User: What are the two sequences?

Reply: The target, a phosphoesterase from Campylobacterota or possibly one domain of it, is: MKVAVLSDSHNKVDLTKEAIDFLKSQGAQYLVHAGDLCLKENLELLKESSLPYVCVYGNNDNSLVRLSNEYKIENEPYLFKIEDVKFKLMHLPFYLNADSDVIIFGHTHMFESEYKEGTLFLNPGEICAREKPLSECVLLEINPNEYIINYYSRNINEKEFLKKEIRYDRE

The starting design, a 78-residue minibinder, is: QTKEELVAELQAAYEEALAEIEKAGPGNKEKRREYLDKYFDKVAEIAKPWRALGGSIVEFYQLAFDSYERLKDIVYNQ

Here is the predicted structure of the unmutated complex.
């Protein structure tokens, strides 16, 4: 299965839309956002994608708490399943005990992938291109025997996403 | 910079945040949350050189967990 993994949109609604549309074009079936959406418009983009989505509050999302009745946005850490795969989603990376199949976090604006003790740890980087002029996202492929991390980055001055692939054997 | 020096920077970041949060006092929740957020950002900055040394990001944040839990408890429960 293919899961779009996003984080740290901040005030960049256009970059968030471009990332969602691109990952959909790459066959994403689910969306996961690790927080710091900051704006209602970014929540709307998740909903308007028509894909099932899971999202947590980041430390800059206090203004979105009043919208919790209109949008699905959860408190970290949030445990859920997509098909038979157990996920733990957080924004602040302080809940990194290996108690799930896939653990996703944000906050640092740095792409990370690490496979340890049967758990995939993943940070998709930053959509907002704040720390560098790169808008970043991931398409996570989950197969019976492997995880494939398709890391995508786009220079904000260019049109194309560049791909870096990382593979882990499951178990 | 070495991993040991970065661990010391983590400890220093915690001690600075604790001092600022305690100085603000329990009556100033908004200021305490501001100092806690500053701590989150400072830890993320220390993570960069740790990663550059080939350090595990999982291990790095596990080192910071007790400090995070203490600061969070003070800000939200005291």

User: Where do they meet?

Reply: The binder's second and third helices, with the loop between them, lie against target loops and strands. The site includes hydrophobic target residues such as Phe94, Leu96 and Met110, and the acidic Glu112, Glu114 and Glu131. All structures and binding effects here come from computation, not measurement.

User: Does p.Ala47Glu, in the binder's second helix, loosen the predicted hold on the target?

Reply: Yes, greatly. Ala47 grazes target Met110, whereas the glutamate grazes Thr108. Binder Gln62 gains a hydrogen bond, but Phe40 loses its backbone hydrogen bond to target His107, and Lys48 comes off Met110. A larger, charged side chain seems to disturb how the helix sits.

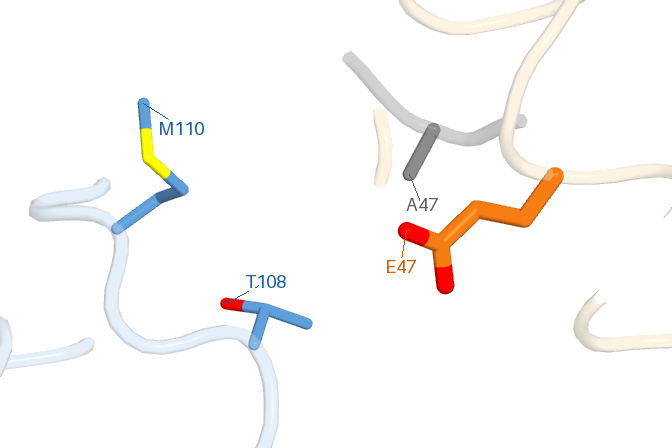
The edit p.Ala47Glu near target Thr108 and Met110, with the old side chain gray, the new one orange and target residues blue. In every panel, a dashed line is a polar contact in that particular model; only those that persist from model to model count as bonds in the text.

User: What would you anticipate from p.Glu5Asp together with p.Glu45Ala?

Reply: A predicted improvement, and this mutant becomes the best design so far. Position 5, in the first helix, has no steady target contact either way. Glu45, in the second, sits near the like-charged target Glu131, and alanine removes that pairing. Less repulsion is a plausible cause, though neither edit is tried alone.

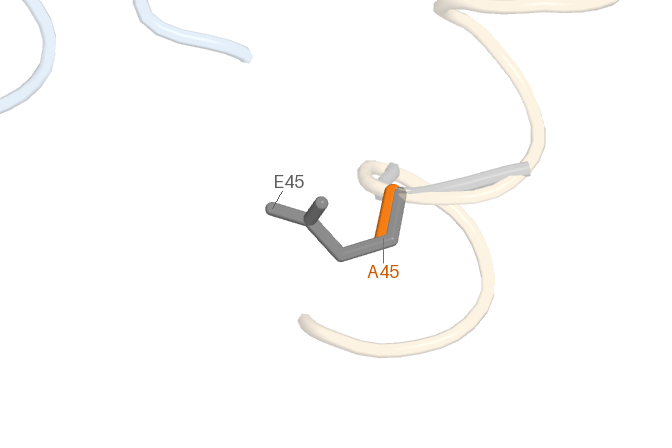
The edit p.Glu45Ala, with no target residue close enough to draw.

User: Do p.Val58Lys and p.Tyr61Trp, both in the third helix, reduce the computed affinity?

Reply: Yes, sharply. Val58 nestles against target Leu96, Glu114 and Phe121, and Tyr61 against Pro93, Phe94 and Thr108. The mutant has no reliable placement on the target. Either a charge in a largely greasy spot or a bulkier ring could be responsible.

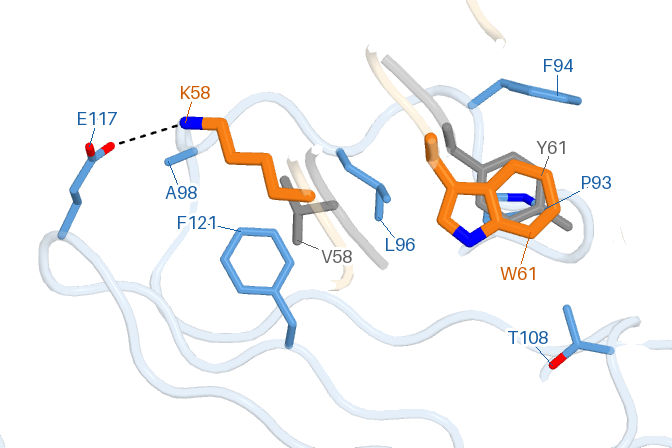
The edits p.Val58Lys and p.Tyr61Trp, with target residues including Pro93, Phe94, Leu96 and Phe121.

User: Is p.Ile57Leu likely to make the binder stickier?

Reply: No, it is predicted to be far less sticky. Both side chains, at the start of the third helix, rest on target Phe105 and Glu112, but the backbone hydrogen bond to Glu114 disappears with leucine. Moving the side chain's branch point may shift the backbone.

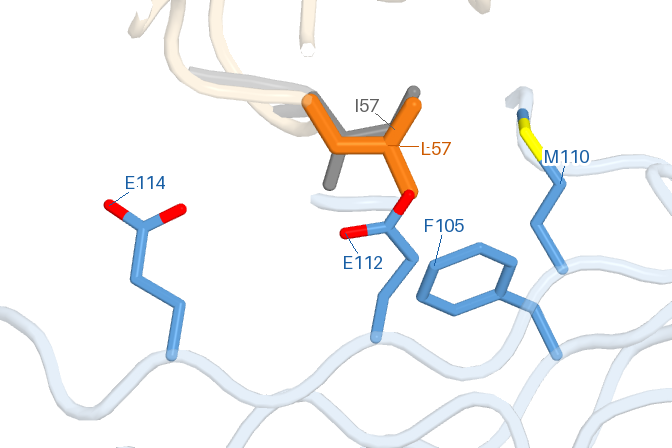
The edit p.Ile57Leu among target Phe105, Met110, Glu112 and Glu114.

User: Do p.Tyr61Phe and p.Glu69Met weaken the modelled hold?

Reply: Yes, it weakens. Phenylalanine keeps tyrosine's contacts with target Pro93, Phe94 and Thr108, and position 69, further along the same helix, has no steady contact either way. The missing hydroxyl might matter, but the contacts don't explain the decline or say which edit causes it.

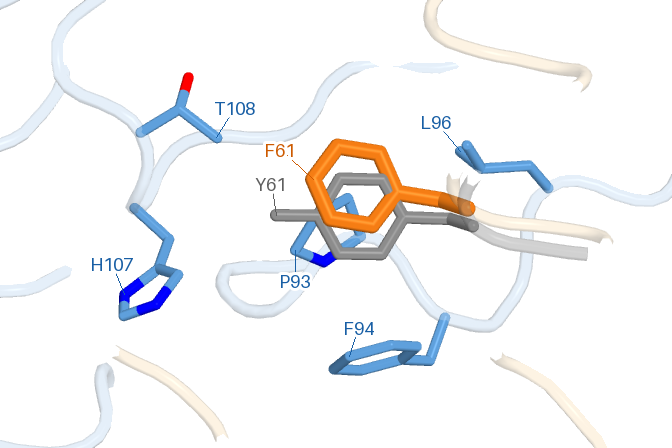
The edit p.Tyr61Phe, with target residues including Pro93, Phe94 and Thr108.

User: What would you expect from p.Tyr61Arg alone?

Reply: A steep decline in predicted binding. The ring's packing against target Pro93, Phe94 and Thr108 gives way to a complex that cannot be modelled with confidence. A flexible, charged chain is probably a poor substitute on that mostly nonpolar surface.

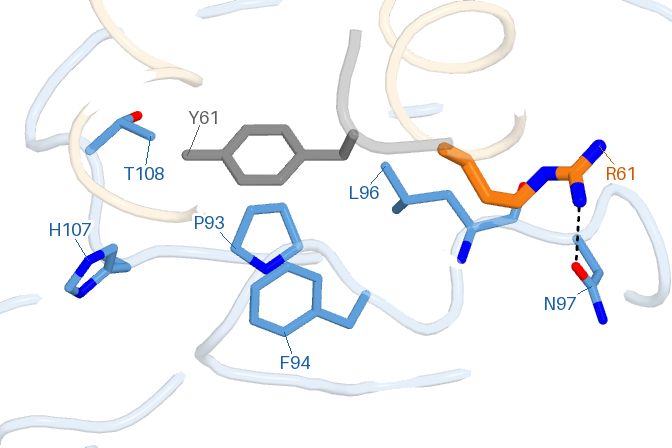
The edit p.Tyr61Arg, with target residues including Pro93, Phe94 and Thr108.

User: Does p.Arg51Phe, in the second helix, lower the predicted affinity?

Reply: Yes, by a lot. Arg51 lies against target Glu112 and forms a salt bridge with it. Phenylalanine touches both Glu112 and Met110 but cannot pair with the charge. Binder Ile57 and Tyr61 gain contacts, while Tyr68 loses its packing on target Tyr95. The added packing apparently cannot replace what arginine provides.

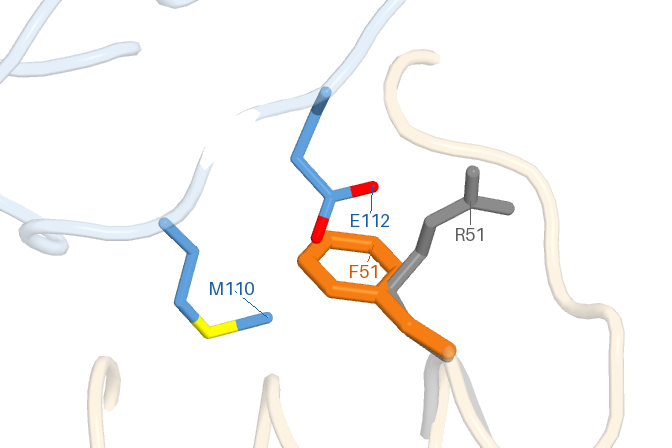
The edit p.Arg51Phe beside target Met110 and Glu112.

User: Is p.Glu59Leu expected to make the binder stickier?

Reply: No, much less sticky in the predictions. Binder Glu59, in the third helix, forms a salt bridge with target Lys116, while leucine finds no lasting partner. That suggests the charge pair is valuable.

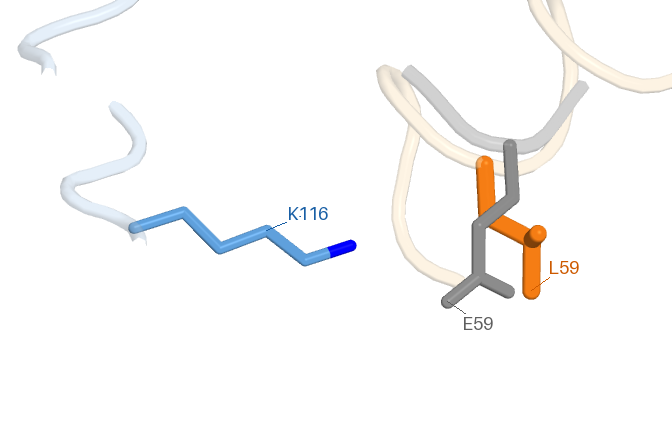
The edit p.Glu59Leu near target Lys116.

User: Does p.Arg51Lys loosen the computed hold?

Reply: Yes, severely. Lysine keeps the packing and salt bridge with target Glu112, and also hydrogen-bonds to the backbone of Phe111, so the contacts don't account for the drop. Since phenylalanine also does badly here, arginine's reach and broad, flat charged group may both matter.

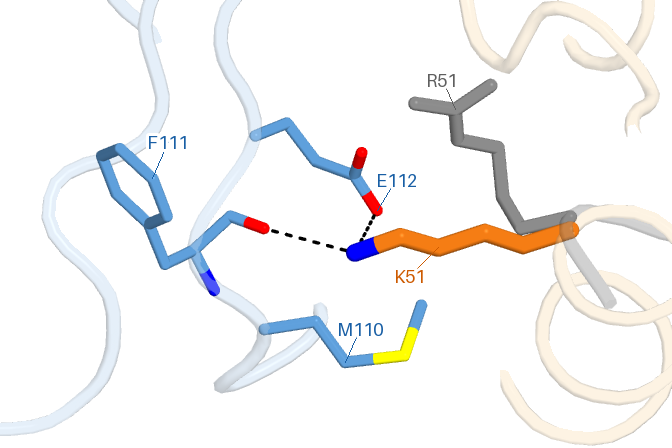
The edit p.Arg51Lys beside target Met110, Phe111 and Glu112.

User: What outcome would you anticipate for p.Asp37Asn?

Reply: Better predicted binding, so this mutant is now the best design so far. Both residues, in the second helix, only brush target Asn59. The edit removes a negative charge while keeping the shape, which may suit a site with several acidic residues, but no new contact confirms that.

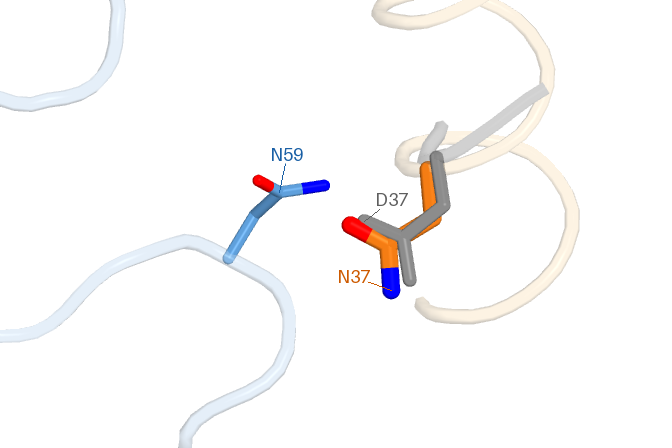
The edit p.Asp37Asn near target Asn59.

User: Does p.Phe65Val reduce the modelled affinity?

Reply: No, it raises it, and the edit is carried forward in the best design so far. Phe65, in the third helix, presses on target Phe94, which valine only just reaches. Perhaps the smaller side chain eases crowding, since binder Phe40, Tyr61 and Tyr68 also meet Phe94.

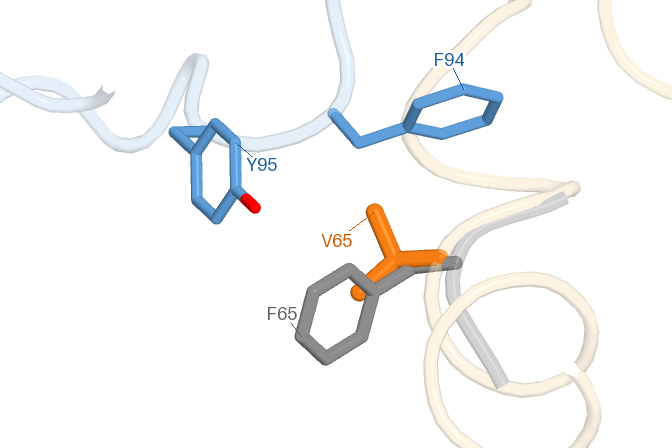
The edit p.Phe65Val beside target Phe94 and Tyr95.

User: Is p.Ser56Ala likely to make the binder stickier?

Reply: No, the predictions make it far less sticky. Ser56, in the loop before the third helix, hydrogen-bonds to target Glu114. Alanine lacks the hydroxyl, and the mutant gets no dependable binding position. That bond may anchor the loop.

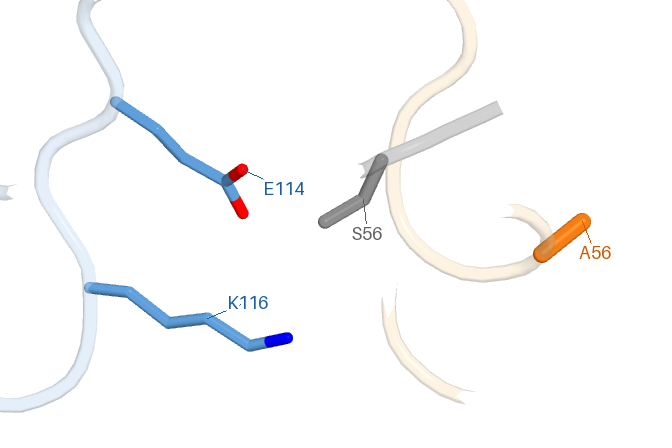
The edit p.Ser56Ala, laid onto the earlier design's pose, near target Glu114 and Lys116.

User: Does p.Tyr61Val weaken the predicted hold?

Reply: Yes, drastically. Valine still touches target Pro93 and Phe94 but trades Thr108 for Leu96, and binder Val58 loses its own contact with Leu96. Valine is probably too short to span the surface that tyrosine covers.

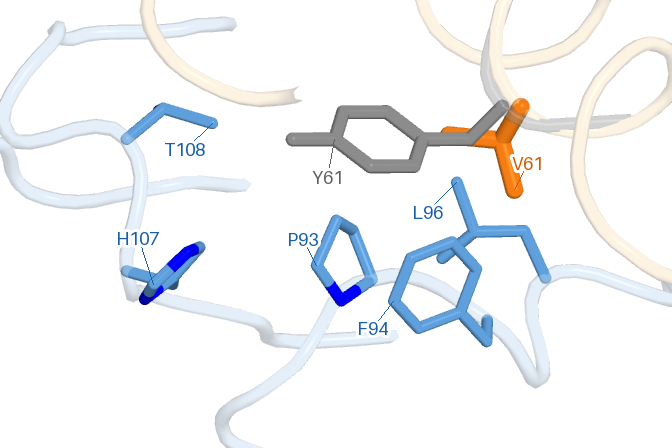
The edit p.Tyr61Val, with target residues including Pro93, Phe94, Leu96 and Thr108.

User: What would you expect from p.Ala44Tyr, in the second helix?

Reply: A large fall in computed binding. Both residues sit against target Thr108. With tyrosine, binder Phe40 loses its hydrogen bond to target His107, Lys48 its salt bridge to Glu131, and Ile57 its packing on Phe105. The third helix gains other contacts, including backbone bonds to Glu114, so the bulk seems to tilt the binder.

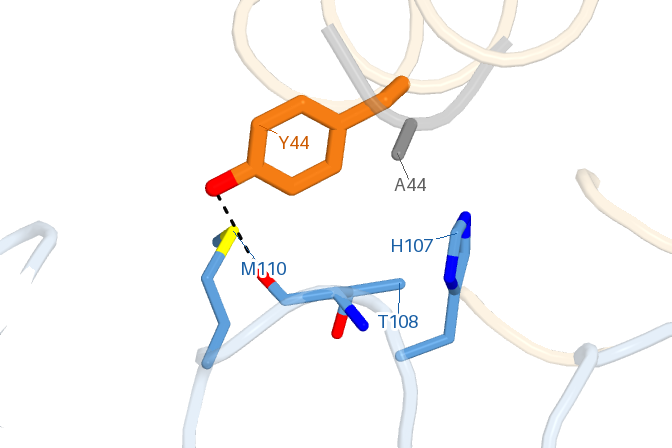
The edit p.Ala44Tyr beside target His107, Thr108 and Met110.

User: Does p.Glu69His reduce the predicted affinity?

Reply: No, it leaves it about the same, and the edit is not kept. Glu69 skims target Tyr95, and histidine skims both Phe94 and Tyr95. Such light contact probably contributes little either way.

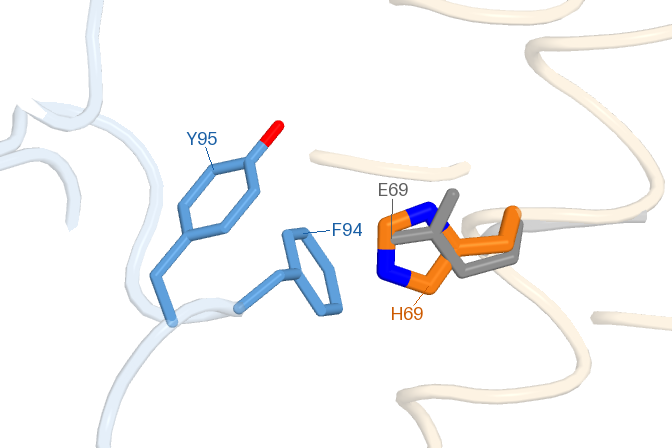
The edit p.Glu69His near target Phe94 and Tyr95.

User: Is p.Ala44Gln expected to make the binder stickier?

Reply: No, far less sticky by prediction. Glutamine keeps the contact with target Thr108 and adds a hydrogen bond to its backbone, while binder Ile57 and Val65 also gain contacts. Yet the same links to target His107, Glu131 and Phe105 vanish as with tyrosine. Two different chemistries with the same losses point to size as the problem.

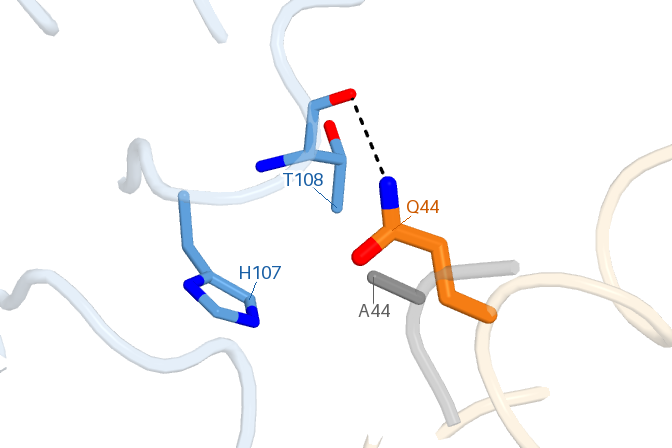
The edit p.Ala44Gln beside target His107 and Thr108.

User: Which design is best overall?

Reply: The one carrying p.Glu5Asp, p.Asp37Asn, p.Glu45Ala and p.Phe65Val. It is predicted to bind far better than the starting design, with a confidently modelled interface. Its sequence is: QTKEDLVAELQAAYEEALAEIEKAGPGNKEKRREYLNKYFDKVAAIAKPWRALGGSIVEFYQLAVDSYERLKDIVYNQ

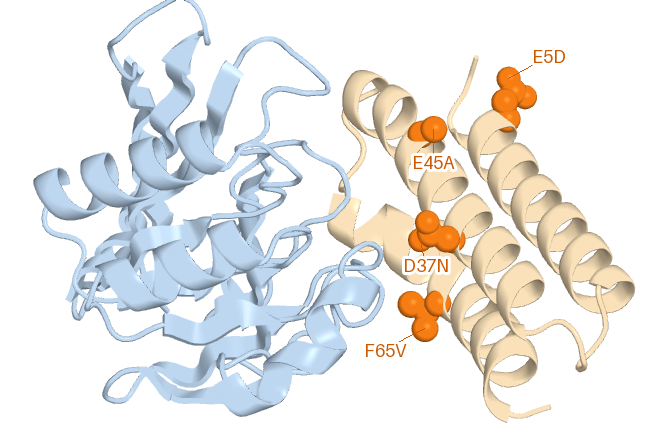
The final complex, with the target pale blue, the binder pale orange and side chains that differ from the start as orange spheres.

User: So what does this target want from a binder?

Reply: The predictions favor hydrophobic packing supported by specific polar contacts. They prefer binder Tyr61 across target Pro93, Phe94 and Thr108, and Ile57 against Phe105. The polar positions call for arginine at 51 facing target Glu112, serine at 56 facing Glu114, and glutamate at 59 facing Lys116.

Binder Phe40, Lys48, Val58, Tyr68 and Lys72 also carry the modelled interface, though none is edited alone. The predictions favor alanine at 44 and 47, valine over phenylalanine at 65, neutral asparagine at 37 and, less certainly, no negative charge at 45.

Avoid bulk near target Thr108 and Met110, and avoid removing the partners of its charged residues. Even conservative swaps, such as leucine at 57 or lysine at 51, are predicted to be costly.